The binder covered a largely helical face of bacterial small ribosomal subunit protein uS15, where exposed leucines and valines lay among numerous arginines. The covered surface also took in a histidine-bearing loop and the C-terminal tail. All structures and outcomes described here were computed, and none was measured in an experiment.

Target sequence: MPYTGSKQEAIETLQNHEFDTGSTEVQIGVLTTRIVHLTEHLREHKHDHHSRRGLLKLVGKRGSLLRYLREKNPDRYSQVVTTLELRR

Starting design, a 92-residue minibinder: DREEAEEFAEELAEFGRELIEEVAEEIEEFENEEALLEAIERIEIFKEIIRDEIEEFKAKNDEEKVKEFVKLLEELDKAVEKIEEKIEEEND

The two are predicted to dock like this:
Amino acid sequence: MPYTGSKQEAIETLQNHEFDTGSTEVQIGVLTTRIVHLTEHLREHKHDHHSRRGLLKLVGKRGSLLRYLREKNPDRYSQVVTTLELRR
Amino acid sequence: DREEAEEFAEELAEFGRELIEEVAEEIEEFENEEALLEAIERIEIFKEIIRDEIEEFKAKNDEEKVKEFVKLLEELDKAVEKIEEKIEEEND
């Protein structure tokens, strides 16, 4: 099915796929959802220091999982990055 | 808590240095263009965190911290420019 939707739909598509590294890829998708929501939250609540610290931790954790996926399966890494739009 | 805020400022500086070093290594090796493009996305999210932190230092009138993190923003912008230049060289 062609991808035609938002970032939320892309995350749901990834979560419904069977992958050899499925736990890692699912975690990346979940973290991406949380990062998007927390980034939007902080644009409206800039003095929420607890959430800002949390955002940094989520970005770091997702970065580590993405590095792991890249080392284990470069092709799937590229698919995840494209599917979740984790590039400029 | 003041101690937690100081610890977070150090975490930000450390995260920034590690990210800049990671980008430099990725550019030198240039084995995966997607890794460079993904790094830009991480930099942009991180810059939003730094901008908010800079506003906190301004509110506290901590001019040394403001200068420190403004400099970090400039270094991150340079890292993005280097990524873009490298990708253009390889696609030329």

The binder met the target with its first two helices. Phe8, Leu12 and Phe15 of the first and Phe46 and Ile49 of the second gathered around target Leu56, while binder glutamates paired with target Arg43, Arg52, Arg53, Arg67, Arg70 and Arg87. Each step was made on the incumbent, the best design up to that point, and compared with it.

## Step 1: A35V, L37D, E44K

With A35V, L37D and E44K, all in the second helix, the design scored above the start. Binder Val35 kept the alanine's contact with target Arg70 and also reached Tyr77. Binder Asp37 still lay against target Arg87, as the leucine had, and added a salt bridge to Arg88, a plausible advantage beside so basic a tail. Binder Lys44, like the glutamate before it, only grazed target Arg88. The edits could not be credited separately, and all three were carried forward.

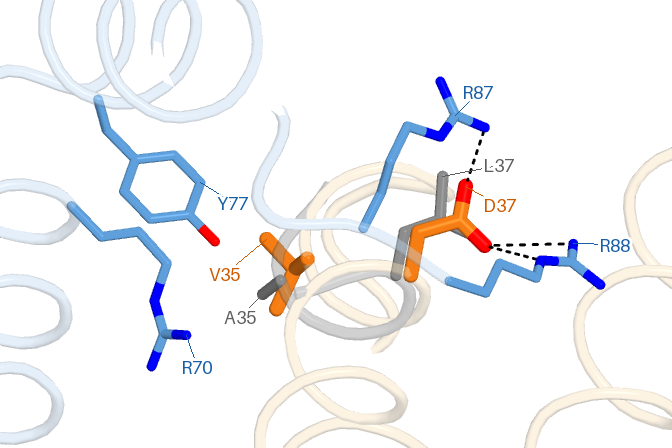
L37D and A35V with target Arg70, Tyr77, Arg87 and Arg88; old side chains are gray, new ones orange and target residues blue. In every panel, a dashed line is a polar contact in that particular model; the text counts only contacts that most of the models share.

## Step 2: D37S, I49L

D37S with I49L was predicted to bind far worse. Binder Ser37 gave up the salt bridge to target Arg88, though it hydrogen-bonded to that residue's backbone. Binder Leu49, further along the second helix, touched target Arg52, Leu55 and Leu56 just as isoleucine had. Either the lost charge pair or the altered side-chain shape could have been costly.

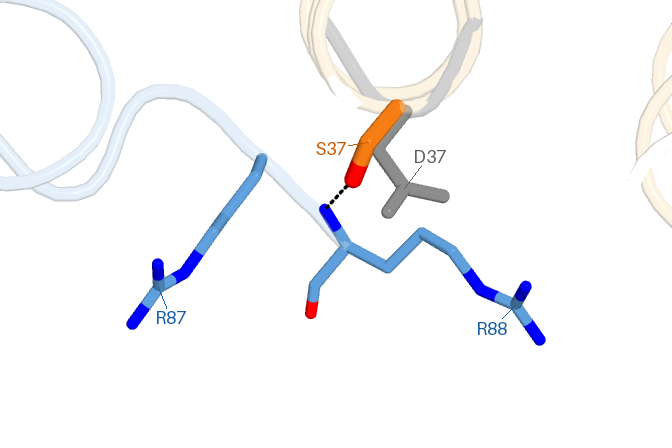
D37S beside target Arg87 and Arg88.

## Step 3: A5R, F8L, E38I

A5R, F8L and E38I together scored far below the incumbent. No reliable binding arrangement emerged, so the new contacts were unknown. In the binder's first helix, Ala5 had skirted target Arg53 and Phe8 had rested on Arg52, Arg53 and Leu56; in its second, Glu38 had hydrogen-bonded to target Tyr77. Charge repulsion, a missing ring and a missing hydrogen-bond acceptor were all possible causes.

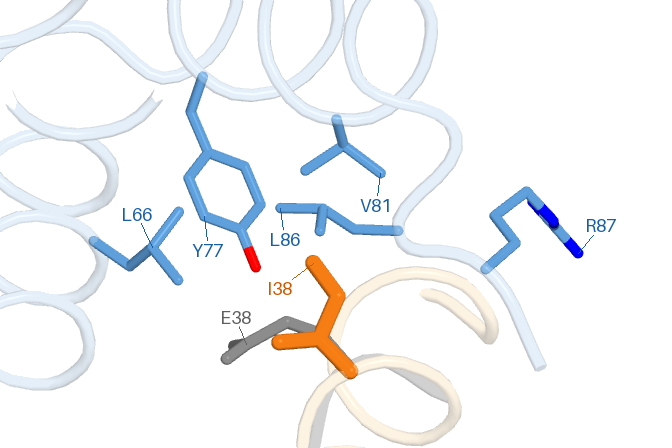
E38I with target Leu66, Tyr77, Val81, Leu86 and Arg87.

## Step 4: E41S, E48F

The design carrying E41S and E48F in the second helix was predicted to bind better. Binder Ser41 retained the glutamate's contacts with target Leu86 and Arg87. Binder Phe48 traded a salt bridge with target Arg43 for packing against Thr39, Leu42, Arg43 and Leu55. Covering this largely nonpolar patch with a ring was the likelier source of the gain, although neither edit was tried alone. Both joined the incumbent.

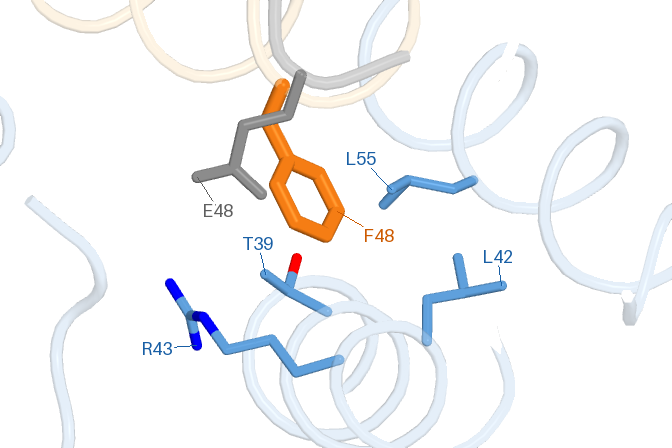
E48F among target Thr39, Leu42, Arg43 and Leu55.

## Step 5: E25D, F48Y, E56W

Combining E25D, F48Y and E56W gave a design that scored below the new incumbent. The shorter Asp25, in the binder's first helix, lost the salt bridge to target Arg67. Binder Tyr48 hydrogen-bonded to the backbone of target Thr39 and Arg43 but left Leu42. Binder Trp56, late in the second helix, abandoned the glutamate's hydrogen bond to target His47 and its contact with His49, merely brushing Arg52. The new hydrogen bonds apparently did not repay these losses.

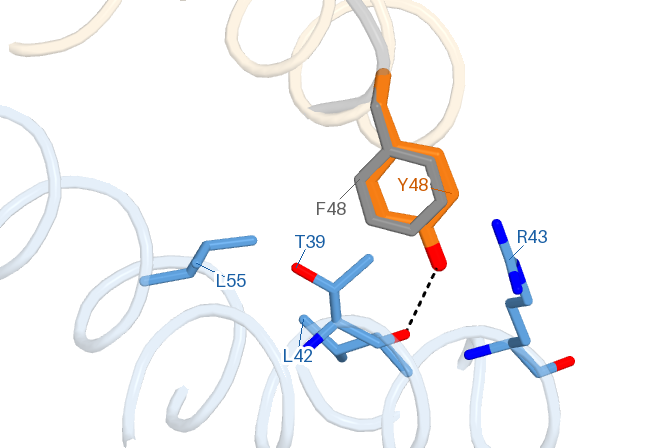
F48Y with target Thr39, Leu42, Arg43 and Leu55.

## Step 6: F15Y, E34A

Predicted binding was worse with F15Y and E34A. Binder Tyr15 stayed on target Leu56 but no longer met Gly60, where the absence of a side chain may leave a flat surface suited to an unsubstituted ring. Binder Ala34, early in the second helix, still touched target Ser78 and Val81 but could not hydrogen-bond to the serine. The salt bridge from binder Asp37 to target Arg88 also disappeared.

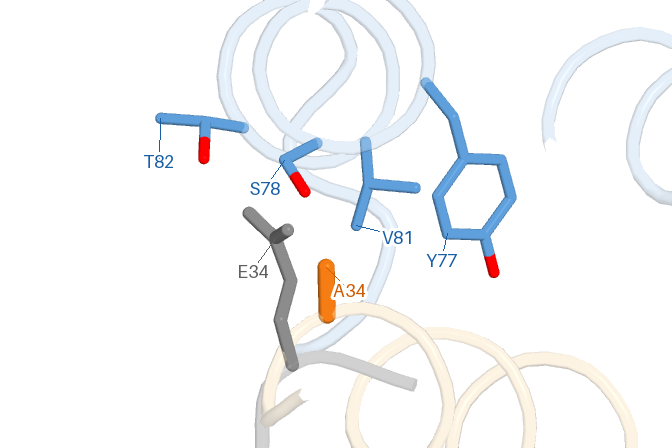
E34A near target Tyr77, Ser78, Val81 and Thr82.

## Step 7: F8L, F15L

F8L and F15L, both in the first helix, put the design far below the incumbent. Binder Leu8 kept target Arg52 and Arg53 but lost Leu56, while binder Leu15 kept Leu56 and lost Gly60. Hydrophobic character alone seemed insufficient: the smaller leucines probably covered less of this surface than the rings had.

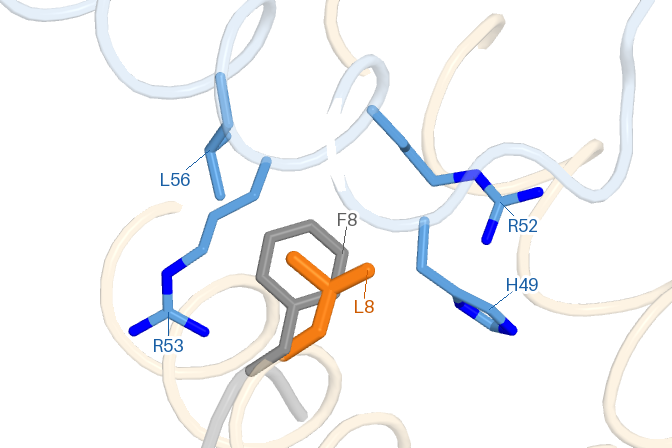
F8L with target His49, Arg52, Arg53 and Leu56.

## Step 8: F15Y, E26Y

The pair F15Y and E26Y was predicted to bind worse. Binder Tyr15 again lost target Gly60. Further along the first helix, Tyr26 leaned on target Arg70 where glutamate had formed a salt bridge, and binder Glu38 lost its hydrogen bond to target Tyr77. The recurring separation from Gly60 suggested that phenylalanine fitted position 15 best, though the accompanying edits could have shared the blame.

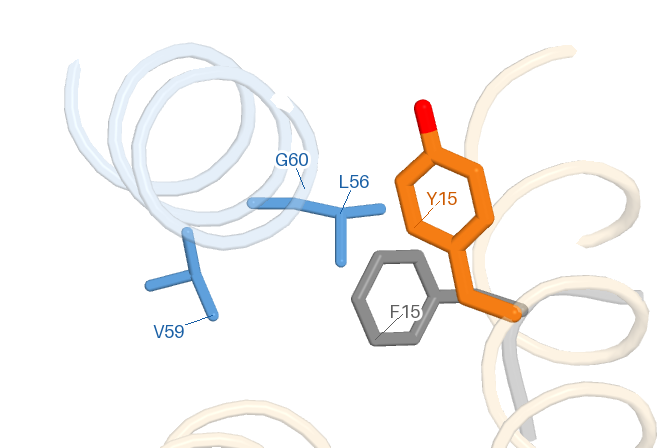
F15Y beside target Leu56, Val59 and Gly60.

## Step 9: E26N, V35S, E53S

E26N, V35S and E53S scored below the incumbent. Binder Asn26 and Ser53 lost the glutamates' salt bridges to target Arg70 and Arg52, respectively, and hardly reached those residues. Binder Ser35 still met target Arg70 and Tyr77, but with less nonpolar surface than valine. Binder Glu34 and Glu38 also lost their hydrogen bonds to target Ser78 and Tyr77, so the cost may have been spread widely.

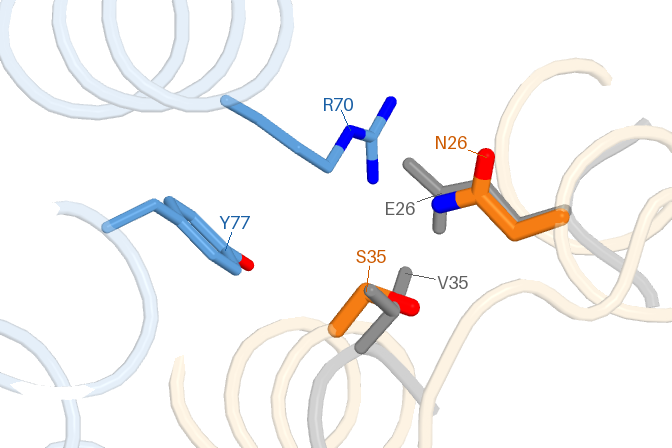
V35S and E26N with target Arg70 and Tyr77.

## Step 10: D37E, I49Y

With D37E and I49Y, the design was predicted to bind far worse. Its placement on the target was too uncertain to interpret. Binder Asp37 had paired with target Arg88, and binder Ile49 had nestled against target Arg52, Leu55 and Leu56. Since glutamate preserved the charge, crowding by the large tyrosine was the more obvious suspect, but the longer acid could not be excluded.

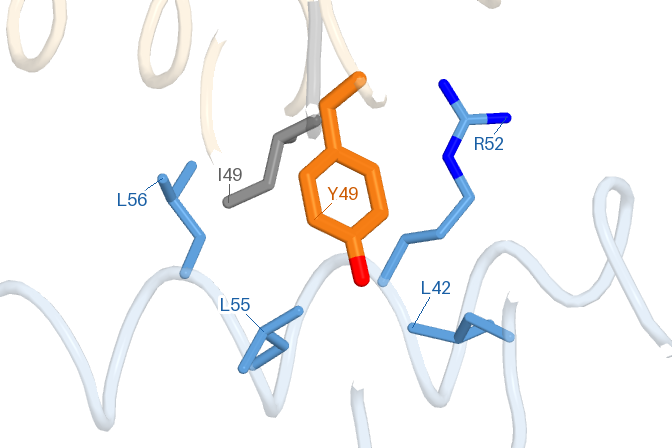
I49Y among target Leu42, Arg52, Leu55 and Leu56.

## Step 11: V35I, I49L

V35I together with I49L scored below the incumbent. Binder Ile35 retained target Arg70 and Tyr77, and binder Leu49 retained target Arg52, Leu55 and Leu56, so their own contacts did not explain the result. Nearby, binder Ile45 left target Val59 and binder Asp52 lost its salt bridge to target Arg52, perhaps because altered branching shifted the second helix.

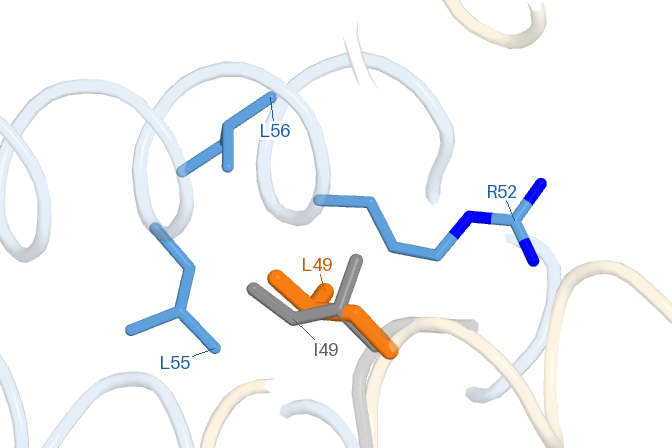
I49L with target Arg52, Leu55 and Leu56.

## Step 12: E34K, E53H

The prediction for E34K with E53H was worse binding. Binder Lys34 stayed against target Ser78 and Val81, but its hydrogen bond moved from Ser78 to Thr82. Binder His53 replaced a salt bridge to target Arg52 with a hydrogen bond and packing, and binder Glu56 lost its bond to target His47. Making the binder more positive may have been unfavorable against this arginine-rich face.

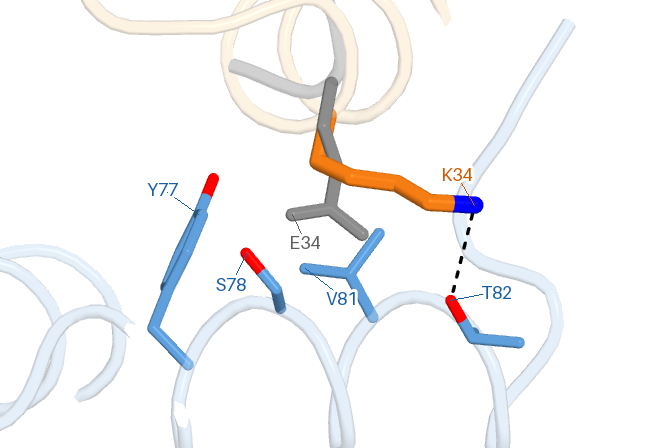
E34K near target Tyr77, Ser78, Val81 and Thr82.

## Step 13: E33Q, D52L

E33Q and D52L, both in the second helix, scored about level with the incumbent. Binder Gln33 lost the salt bridge to target Arg88 and found no lasting partner. Binder Leu52 lost the salt bridge to target Arg52 but still lay against it, and reached target Leu42 and Lys46 as well. Either the added packing compensated or these charge pairs contributed little. Neither edit was kept.

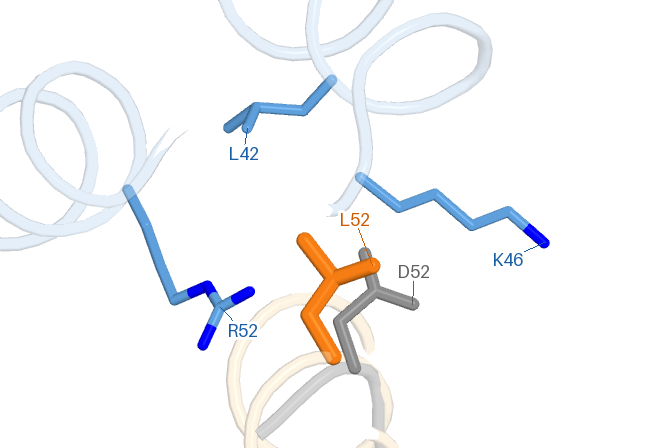
D52L with target Leu42, Lys46 and Arg52.

## Step 14: E7Y, E38D, F46I

The design with E7Y, E38D and F46I was predicted to bind worse. Binder Tyr7 made no consistent contact where glutamate had only skimmed target Arg53. Binder Asp38 preserved the hydrogen bond to target Tyr77 but fell short of Val81. Binder Ile46 scarcely met target Leu56 and Val59, whereas phenylalanine had packed on Leu56. Both second-helix edits shortened a side chain, which plausibly loosened the fit.

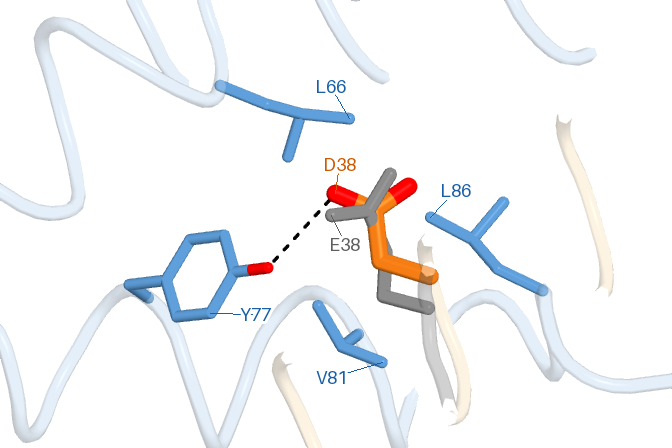
E38D with target Leu66, Tyr77, Val81 and Leu86.

## Step 15: E22Y, E33I, F48L

E22Y, E33I and F48L left the design scoring below the incumbent. Binder Tyr22 exchanged a salt bridge with target Arg67 for a hydrogen bond to Arg70, and binder Ile33 lost target Arg88. Binder Leu48 withdrew from target Leu42 and Leu55 and only brushed Thr39 and Arg43. Glutamate, tyrosine and leucine at position 48 had all missed target Leu42, suggesting that phenylalanine best matched this patch in size and polarity.

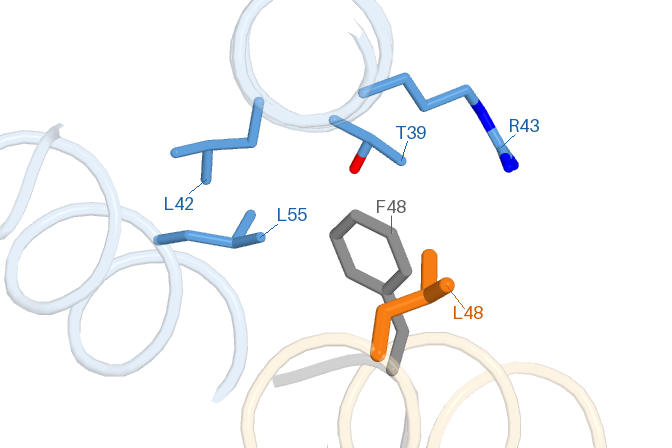
F48L with target Thr39, Leu42, Arg43 and Leu55.

## Step 16: I49L, E56Y

Far worse binding was predicted for I49L with E56Y. This time binder Leu49 lost target Leu56, while binder Tyr56 kept target His49 but not the hydrogen bond to His47. Binder Phe15 also came away from target Gly60. Every design containing I49L had fallen behind despite differing companion edits, which pointed to a preference for isoleucine's shape without isolating it.

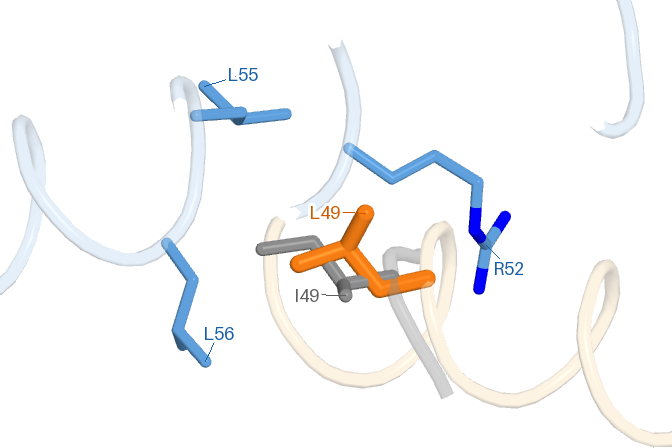
I49L beside target Arg52, Leu55 and Leu56.

## Step 17: E22L, E53F

With E22L and E53F, predicted binding was essentially unchanged. Binder Leu22 and Phe53 packed against target Arg67 and Arg52, respectively, in place of salt bridges. Arginine's aliphatic stem and flat guanidinium group can both accept nonpolar neighbors, which may have made the exchange even. Binder Glu56 lost its hydrogen bond to target His47 here too, so that bond appeared dispensable. The incumbent was retained.

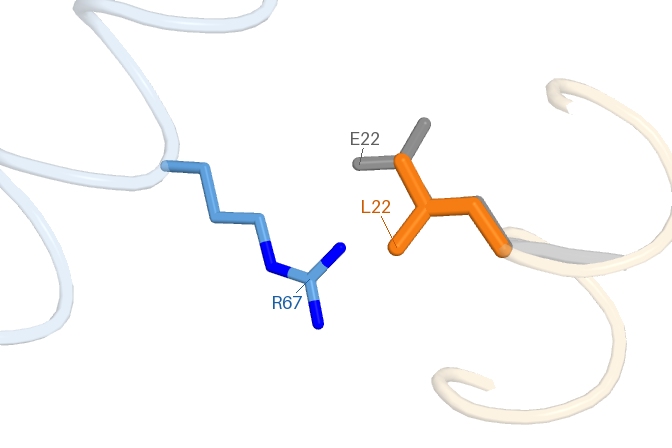
E22L next to target Arg67.

## Step 18: E26K, V35F, E56R

E26K, V35F and E56R scored far below the incumbent. Binder Lys26 lost the salt bridge to target Arg70 and made only glancing contact. Binder Phe35 touched target Arg70 and Tyr77 as valine had, while binder Arg56 kept target His49 but lost the bond to His47. Reversing two charges against a basic surface was a likely burden, and the bulkier ring may have added to it.

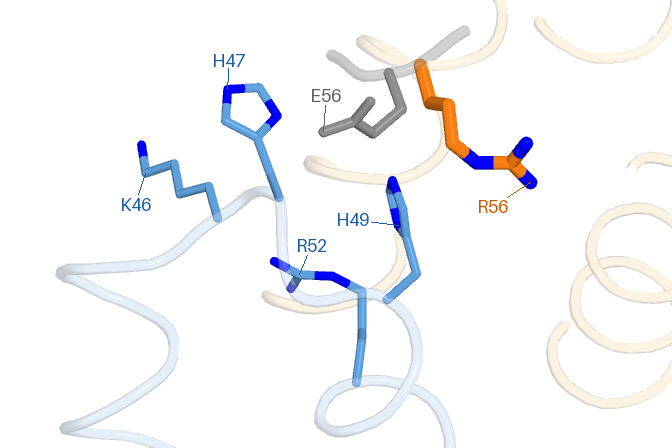
E56R with target Lys46, His47, His49 and Arg52.

## Step 19: E4Q, E38R, E56Y

The combination of E4Q, E38R and E56Y was predicted to bind far worse, and no dependable model of the complex resulted. Binder Glu4 had made a backbone hydrogen bond with target Arg53, binder Glu38 had engaged target Tyr77 and Val81, and binder Glu56 had met target His47 and His49. Removing these acids while placing an arginine near the basic tail could have been disruptive, but there were no new contacts to confirm it.

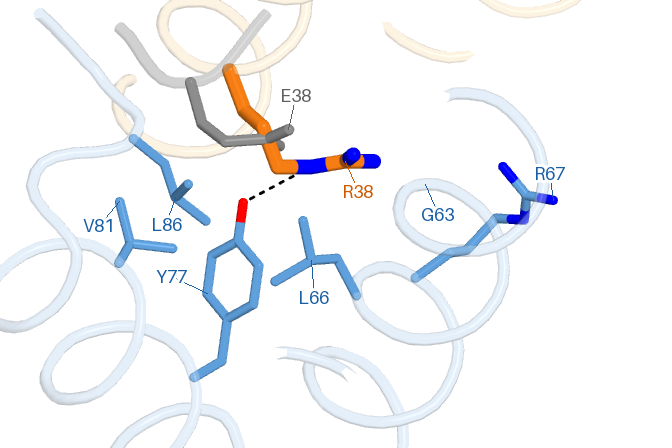
E38R with target Gly63, Leu66, Arg67, Tyr77, Val81 and Leu86.

## The final design

The best design overall came from step 4 and carried A35V, L37D, E41S, E44K and E48F. It was predicted to bind far better than the start, and its interface was modelled with confidence.

Final sequence: DREEAEEFAEELAEFGRELIEEVAEEIEEFENEEVLDEAISRIKIFKFIIRDEIEEFKAKNDEEKVKEFVKLLEELDKAVEKIEEKIEEEND

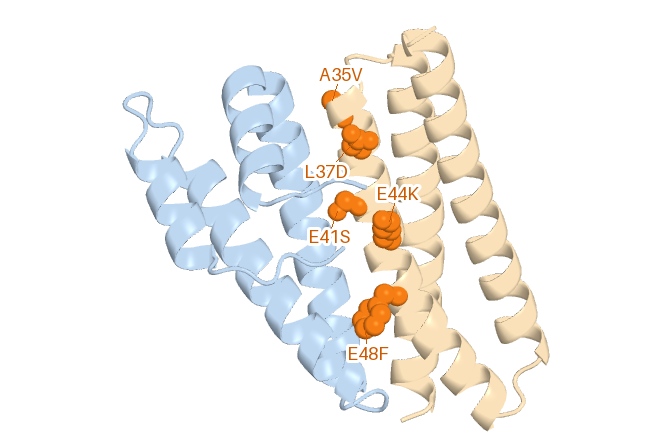
The whole final complex, with the target pale blue, the binder pale orange and side chains that differ from the start as orange spheres.

## What the target wanted

Because edits always came in groups, preferences at single positions remained inferences. The predictions favored a closely fitted hydrophobic center: binder Phe8, Phe15, Phe46 and Ile49 around target Leu56, with Phe15 also covering target Gly60, and binder Phe48 on target Thr39, Leu42, Arg43 and Leu55. Designs with smaller aliphatic residues or tyrosine in place of these rings, or leucine or tyrosine in place of Ile49, all scored lower.

Around that center, the predictions favored binder Glu26 at target Arg70, a compact Val35 against target Arg70 and Tyr77, Asp37 at target Arg88, and full-length glutamates at binder 34 and 38 for target Ser78, Tyr77 and Val81. Binder Glu56 was also best left beside the target's histidines. Some salt bridges looked negotiable, since the binder tolerated Leu22 with Phe53, and Gln33 with Leu52. Apart from Lys44, which arrived in an improved design, added positive charge accompanied poorer predictions. The edits to avoid were charge reversals at binder 26, 34, 38 and 56, and seemingly conservative substitutions in the hydrophobic center.